Biochemist: The target is a VOC domain-containing protein: MASKGNDKRIDYVEFNVTDIAASKAFYGSAFGWTFTDYGPEYCEFADGRLTGGFTTLGPVRSGGPLVIIYADQIEDAQRRVEAAGGKIVKPIFTFPGGRRFHFADPDGYELAVWSAQ

The starting minibinder is: MSLEERLYDRMASEVSHELYEDGVEAQGIRFVLRAIHDVYERRGLLAFSEENLEELEESPSMRALPRPLYDQAIRIIRRYARRYAEALQ

Predicted starting complex, target first:
Amino acid sequence: MASKGNDKRIDYVEFNVTDIAASKAFYGSAFGWTFTDYGPEYCEFADGRLTGGFTTLGPVRSGGPLVIIYADQIEDAQRRVEAAGGKIVKPIFTFPGGRRFHFADPDGYELAVWSAQ
Amino acid sequence: MSLEERLYDRMASEVSHELYEDGVEAQGIRFVLRAIHDVYERRGLLAFSEENLEELEESPSMRALPRPLYDQAIRIIRRYARRYAEALQ
Repeated sequence: MASKGNDKRIDYVEFNVTDIAASKAFYGSAFGWTFTDYGPEYCEFADGRLTGGFTTLGPVRSGGPLVIIYADQIEDAQRRVEAAGGKIVKPIFTFPGGRRFHFADPDGYELAVWSAQ
Repeated sequence: MSLEERLYDRMASEVSHELYEDGVEAQGIRFVLRAIHDVYERRGLLAFSEENLEELEESPSMRALPRPLYDQAIRIIRRYARRYAEALQ
């Protein structure tokens, strides 16, 4: 998905990963993301709203901002993450405005899922 | 995977690794890989043969690259094209 007129907006999210096939399997089954391979060391993903990348060319990074994914049905999302092999770091908790959980992906990146429900 | 797909993957891997070794950021490498992938989708591996490099060099996808990336990518691909022409026989 090409970005045009996206001045000063988040355009792309890039993950350095150890195993592109593992990352594709996890995000594909947990969240339905889709993928385009650009050779063995680079894969583009799309979630229907944003594109991003998985690459094995650089080291897995630590730190950085928390990527938060929205889900209509947060219990279903947690089950899908667990079934895909993700590790639940913080189970579903409530906050004013919704609910959220945190998980670790195949490379140990911490992400969250939130829902207004 | 076909022989053509395996040869393309090897070229793409060599391009990405050489650019990485040259200090190109992953985002720049992505731009190059998308450009060559677009050409491959339209023309197949033959687009990267020595005989057809003029067509590659003129492609809209390649010409959209920033000049330093374009120059580096073409240099790498031209070197690889000499090797891959034989494999398609």

Structural biologist: None of these binders has been made or tested, so all structures and binding effects are predictions.

Biochemist: Would the binder's p.Ala26Gln variant bind more weakly or more strongly than the start?

Structural biologist: More strongly, the predictions say. Ala26, on helix 2, only grazes target Glu14 and Tyr42. Glutamine's longer, polar side chain hydrogen-bonds to target Glu14, Asn16 and the Gly58 backbone, which probably explains the gain. This becomes the running best.

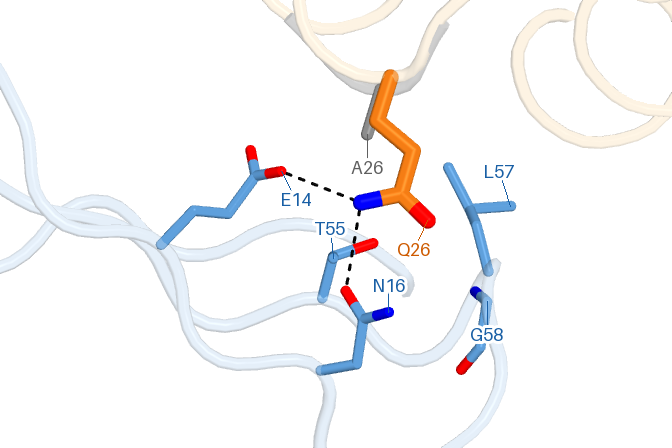
Binder p.Ala26Gln, old side chain gray and new orange, with target Glu14, Asn16 and Gly58 in blue. Throughout, dashed lines are the polar contacts of just the one model drawn; the discussion ignores those that don't recur across predictions.

Biochemist: How does p.His17Ala + p.Gln26Asn affect affinity?

Structural biologist: Predicted affinity decreases. On helix 1, alanine gives up His17's packing and hydrogen bond with target Glu41. The shorter Asn26 keeps target Glu14 but loses Asn16 and Gly58. Either loss could matter.

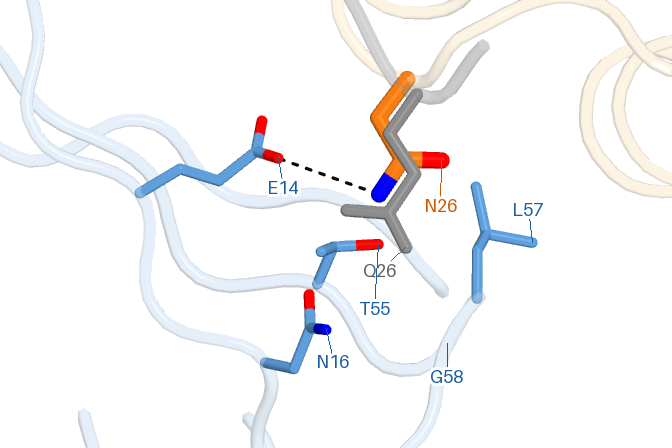
Binder p.Gln26Asn with target Glu14, Asn16 and Gly58.

Biochemist: Does p.Ala12Gln + p.Leu33Phe + p.Arg34Glu leave binding better or worse?

Structural biologist: Far worse, as modelled, with no reliable placement of the binder. Its Ala12 lay near target Pro40, Leu33 rested against target Tyr42, and Arg34 formed a salt bridge with target Glu44. Reversing that charge may cause repulsion, though its effect isn't isolated.

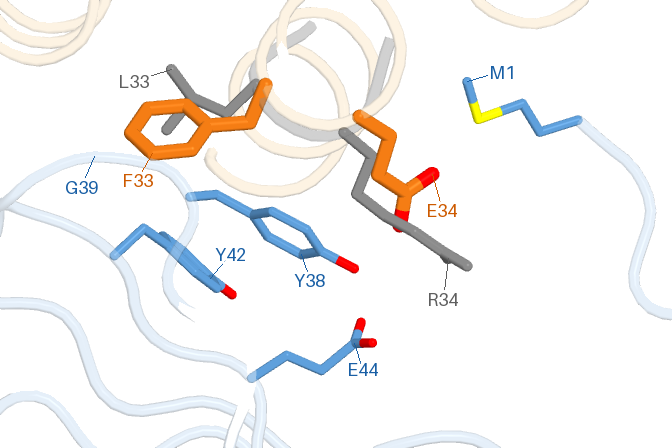
Binder p.Leu33Phe + p.Arg34Glu, overlaid on the earlier pose, with target Tyr38, Tyr42 and Glu44.

Biochemist: Is p.Ser13Leu + p.Leu33Phe likely to make the binder stickier?

Structural biologist: No, it is predicted to be much less sticky, and its position becomes uncertain. Leucine cannot replace binder Ser13's hydrogen bond to target Glu41, and phenylalanine may crowd target Tyr42.

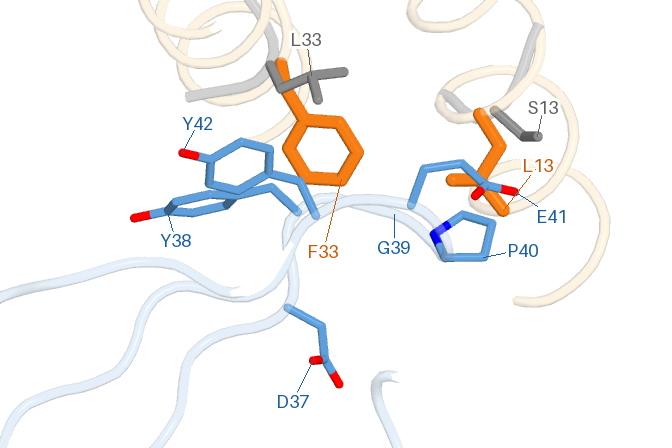
Binder p.Ser13Leu + p.Leu33Phe, overlaid on the earlier pose, with target Pro40, Glu41 and Tyr42.

Biochemist: Would p.Ser16Arg + p.Tyr20Arg bind more weakly or more strongly than the running best?

Structural biologist: Much more weakly, by prediction, and no convincing complex emerges. Both original helix 1 residues lean on target Leu57, a hydrophobic loop residue that probably suits long, charged arginines poorly.

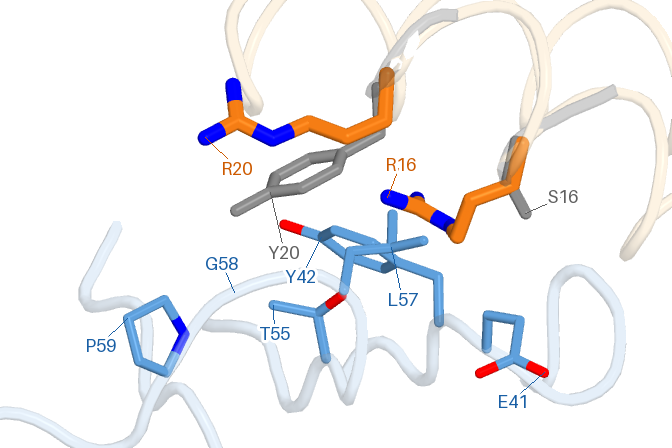
Binder p.Ser16Arg + p.Tyr20Arg, overlaid on the earlier pose, with target Leu57 and Gly58.

Biochemist: What does p.Phe31Leu + p.Leu33Asn do to affinity?

Structural biologist: Computed affinity falls sharply, leaving no dependable pose. On helix 2, Phe31 touched target Met1 and Leu33 touched target Tyr42. Shrinking one and making the other polar may cost hydrophobic packing.

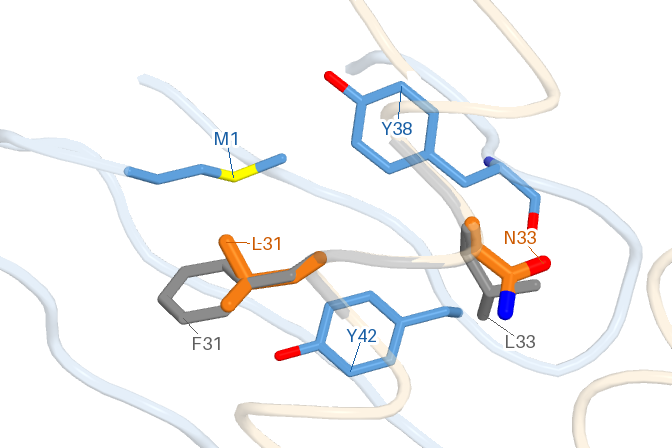
Binder p.Phe31Leu + p.Leu33Asn, overlaid on the earlier pose, with target Met1 and Tyr42.

Biochemist: Tell me whether p.Ser16Ala + p.Arg83Lys binds better or worse.

Structural biologist: Better, as predicted, and both mutations join the running best. Ala16 still meets target Leu57, and being nonpolar and helix-friendly may help. Position 83, on helix 5, has no lasting target contact. Binder His37 gains a hydrogen bond to the target's Asp37 backbone, while Phe31 and Leu33 lose their packing and Arg34 its salt bridge, so contacts don't fully explain the gain.

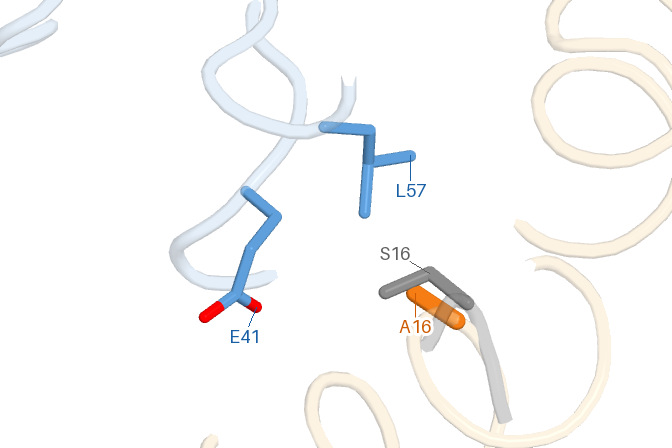
Binder p.Ser16Ala with target Glu41 and Leu57.

Biochemist: Is p.Gln26Asn alone likely to make it stickier?

Structural biologist: No, less sticky in the prediction. Asparagine trades glutamine's hydrogen bonds to target Glu14, Asn16 and Gly58 for bonding to the Leu57 backbone. The amide is the same, so reach appears to matter.

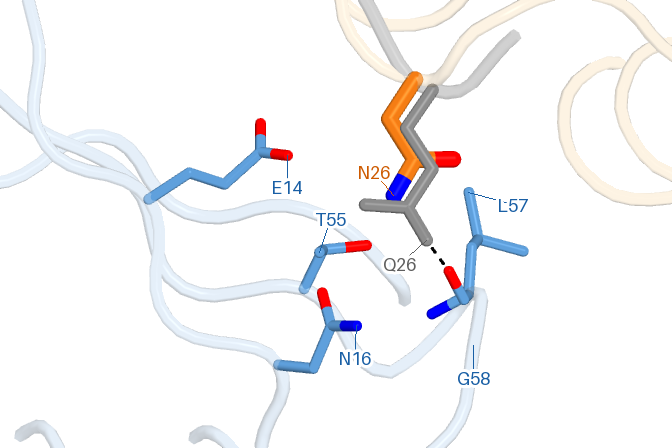
Binder p.Gln26Asn with target Glu14, Asn16, Leu57 and Gly58.

Biochemist: Would p.Asp9Ile + p.Ser13Tyr + p.Arg34Tyr weaken or strengthen binding?

Structural biologist: It is expected to weaken it greatly, and the binder cannot be placed with confidence. Its Asp9 and Ser13 sat against target Pro40, and Arg34 against target Met1 and Tyr38. Bulky replacements may fit poorly, but no single cause is isolated.

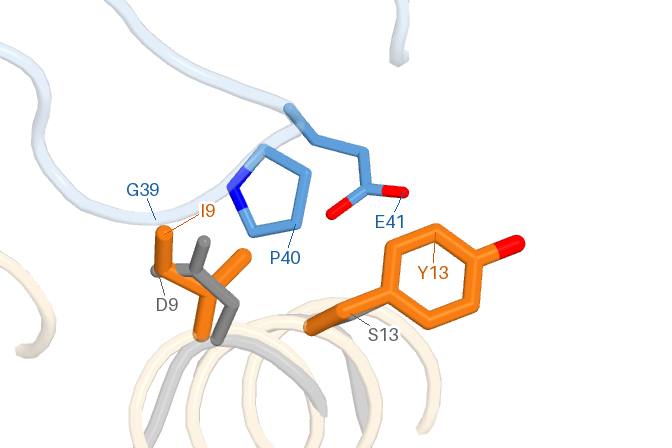
Binder p.Asp9Ile + p.Ser13Tyr, overlaid on the earlier pose, with target Pro40 and Glu41.

Biochemist: Evaluate the effect of p.Tyr20Ala + p.Gln26Leu on affinity.

Structural biologist: Predicted affinity drops steeply. Alanine loses Tyr20's packing and backbone hydrogen bond with target Leu57. Leu26 nestles against target Glu14, Tyr42, Thr55 and Leu57, but its side chain cannot hydrogen-bond. New contacts from binder Arg30, Leu33 and Arg34 apparently don't compensate.

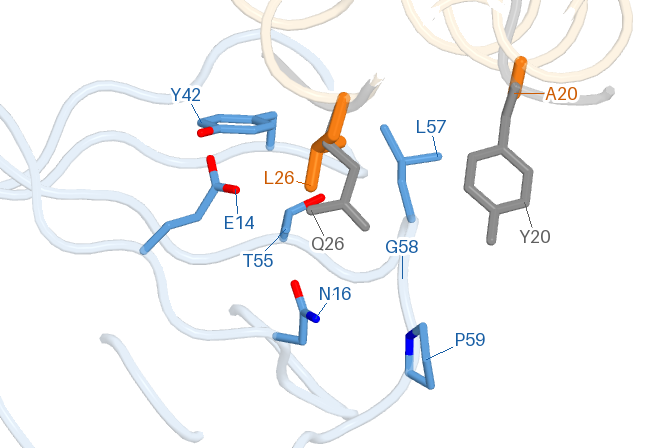
Binder p.Tyr20Ala + p.Gln26Leu with target Glu14, Asn16 and Leu57.

Biochemist: Is binding better or worse with p.Ala16Pro + p.His17Phe + p.Arg30His?

Structural biologist: Far worse, by prediction, without a trustworthy pose. Proline may distort helix 1 beside target Leu57, phenylalanine cannot hydrogen-bond to target Glu41, and histidine shortens the side chain lying against target Tyr12 and Tyr42.

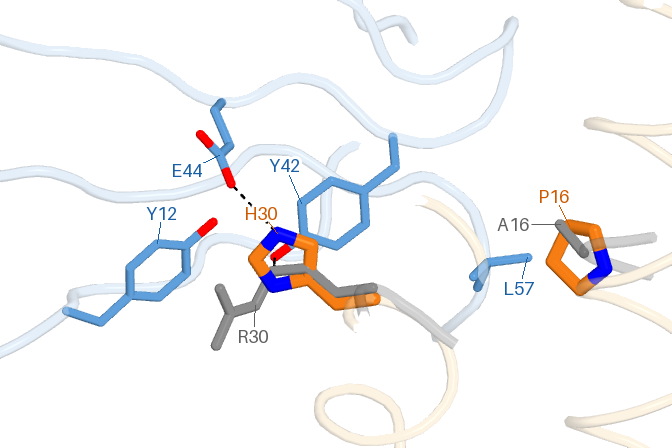
Binder p.Ala16Pro + p.Arg30His with target Tyr12, Tyr42 and Leu57.

Biochemist: Should p.Ala16Tyr make the binder stickier?

Structural biologist: No, it is modelled as less sticky. Tyrosine keeps target Leu57, adds packing with Glu41 and Tyr42, and hydrogen-bonds to Thr55. However, binder Gln26 loses its hydrogen bonds, suggesting that the large ring disrupts more valuable interactions than it adds.

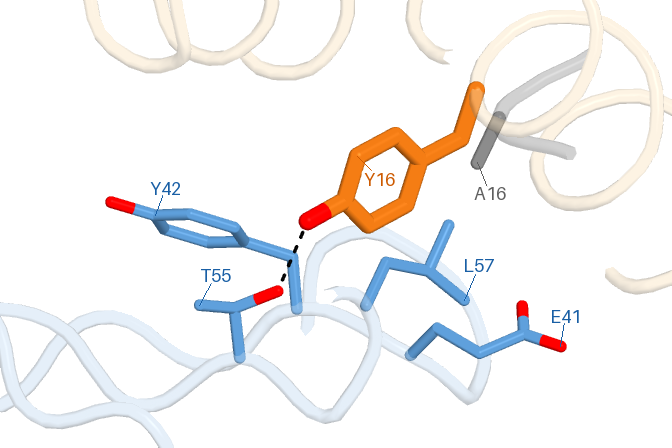
Binder p.Ala16Tyr with target Glu41, Tyr42, Thr55 and Leu57.

Biochemist: Would p.Arg30His alone bind more weakly or more strongly?

Structural biologist: More weakly, as computed. This helix 2 position still contacts target Tyr12 and Tyr42 and even gains a hydrogen bond to Glu44, so contacts don't explain the decline. Arginine's positive charge may suit this acidic surface better.

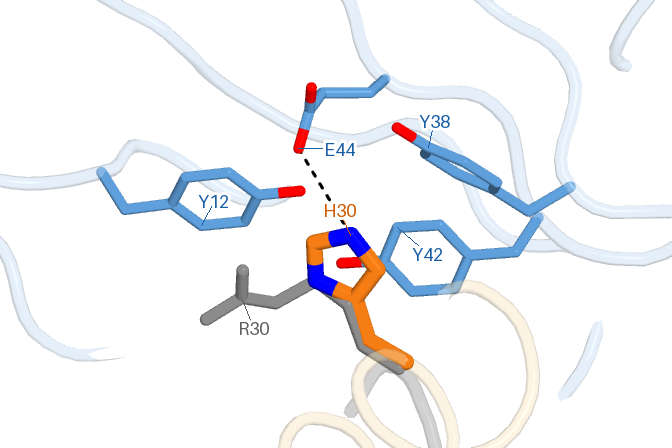
Binder p.Arg30His with target Tyr12, Tyr42 and Glu44.

Biochemist: How does affinity respond to p.Asp9Glu + p.Ala16Thr + p.Arg30Ala?

Structural biologist: Predicted affinity decreases greatly, and the binding geometry is unresolved. Alanine lacks Arg30's reach toward target Tyr12 and Tyr42, while branched threonine may strain helix 1. The longer acid near target Pro40 could also contribute.

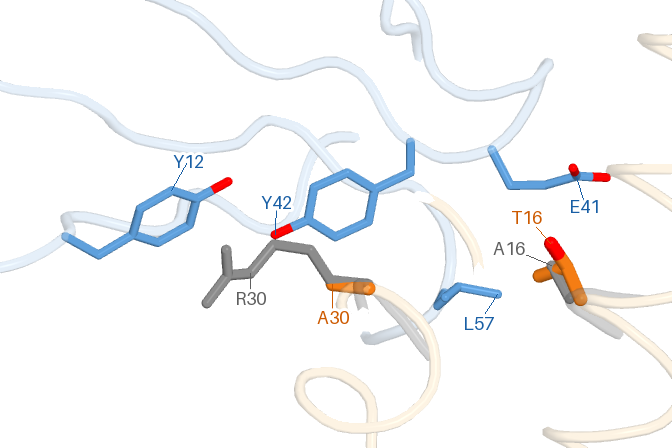
Binder p.Ala16Thr + p.Arg30Ala with target Tyr12, Tyr42 and Leu57.

Biochemist: Does p.Ile29Arg bind better or worse than the running best?

Structural biologist: Worse, in the prediction. On helix 2, Ile29's hydrophobic contact with target Leu57 gives way to a hydrogen bond to its backbone. Binder Ala16 also loses Leu57, and Gln26 loses its bonds to target Asn16 and Gly58, so arginine seems to unsettle its neighbours.

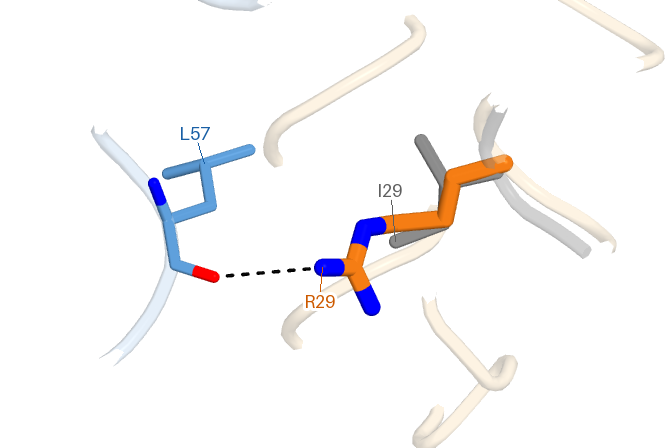
Binder p.Ile29Arg with target Leu57.

Biochemist: Is p.Gln26Asp + p.Arg30His likely to be stickier?

Structural biologist: No, it is expected to be far less sticky, with no well-defined pose. Histidine alone was already unfavorable, and aspartate probably compounds that by putting a short, negative side chain near target Glu14.

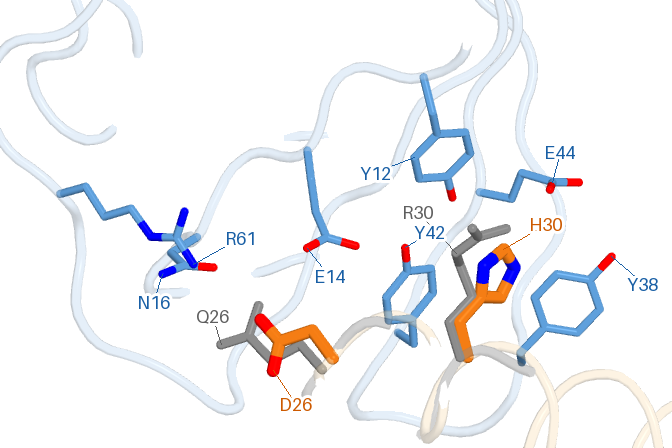
Binder p.Gln26Asp + p.Arg30His with target Glu14, Asn16, Tyr42 and Glu44.

Biochemist: Would p.Tyr20Phe + p.Ile29Thr give weaker or stronger binding?

Structural biologist: Much weaker, as modelled. Phe20 stays against target Leu57 but, lacking the hydroxyl, loses the hydrogen bond to its backbone. The smaller, polar Thr29 hardly reaches Leu57. Either change could loosen the hold on this loop.

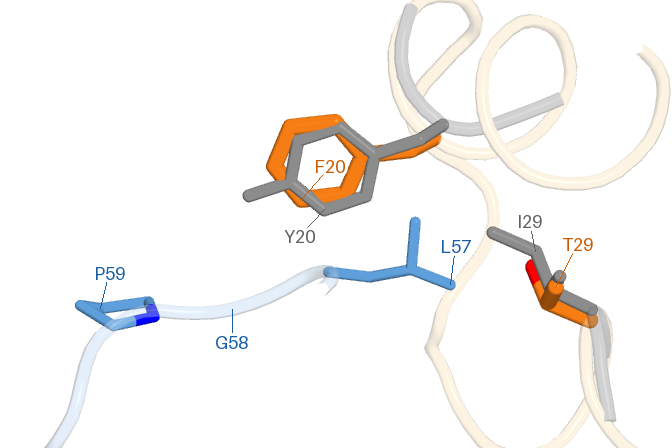
Binder p.Tyr20Phe + p.Ile29Thr with target Leu57, Gly58 and Pro59.

Biochemist: What is the effect of p.Arg34Lys + p.Ile74Leu on affinity?

Structural biologist: Predicted affinity increases, and both mutations carry forward. Lys34 keeps the positive charge and the contact with target Tyr38, though not Met1. Position 74, on helix 5, stays off the interface. Binder Gln27 now meets target Tyr12 and hydrogen-bonds to Glu14 and Tyr42, a plausible benefit that can't be assigned to either mutation.

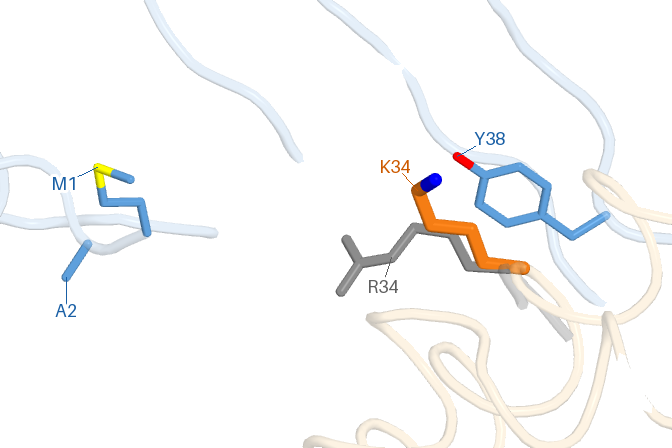
Binder p.Arg34Lys with target Met1 and Tyr38.

Biochemist: Does p.His17Lys + p.Pro66Ser + p.Arg67Glu leave binding better or worse?

Structural biologist: Better, by prediction, making this the running best. Lys17 replaces histidine's hydrogen bond to target Glu41 with a salt bridge, although binder His37 loses its bond to target Asp37. Charge pairing may explain the gain, but positions 66, in a loop, and 67, on helix 5, could contribute without steadily touching the target.

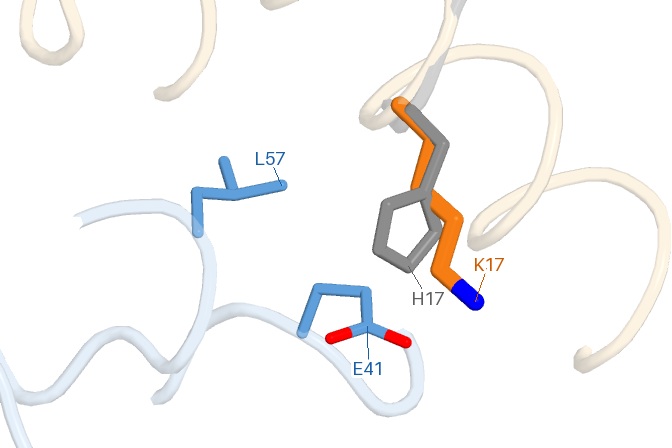
Binder p.His17Lys with target Glu41 and Leu57.

Biochemist: Which design is best overall?

Structural biologist: The one carrying p.Ser16Ala + p.His17Lys + p.Ala26Gln + p.Arg34Lys + p.Pro66Ser + p.Arg67Glu + p.Ile74Leu + p.Arg83Lys. It has a confidently modelled interface and is predicted to bind far better than the start.

Its sequence is: MSLEERLYDRMASEVAKELYEDGVEQQGIRFVLKAIHDVYERRGLLAFSEENLEELEESPSMRALSEPLYDQALRIIRRYARKYAEALQ

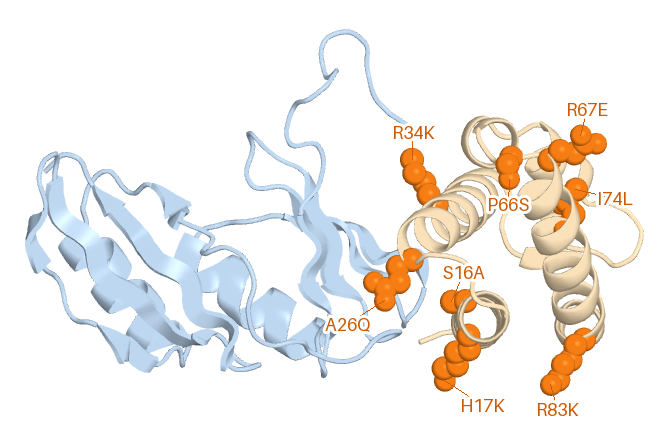
The final complex, target pale blue and binder pale orange, with side chains changed from the start as orange spheres.

Biochemist: What does this target want from a binder?

Structural biologist: The predictions favor two helices offering hydrogen bond donors and positive charges to the target's acidic residues, and nonpolar surfaces to its Leu57. On helix 2, they favor Gln26 reaching target Glu14 and Asn16, Gln27 bonding to target Glu14 and Tyr42, and Arg30 lying against the target's tyrosines, with Lys34 and His37 on target Tyr38. On helix 1, Asp9 and Ser13 cover target Pro40, while Ser13 and Lys17 engage target Glu41. The binder's small Ala16, aromatic Tyr20 and hydrophobic Ile29 surround target Leu57.

Single mutations argue against a bulky ring at binder position 16, a shorter amide at 26, arginine at 29 and histidine at 30. Combined mutations warn, less specifically, against bulk at 13, proline at 16, acids at 26 or 34, and replacing Tyr20 or Leu33.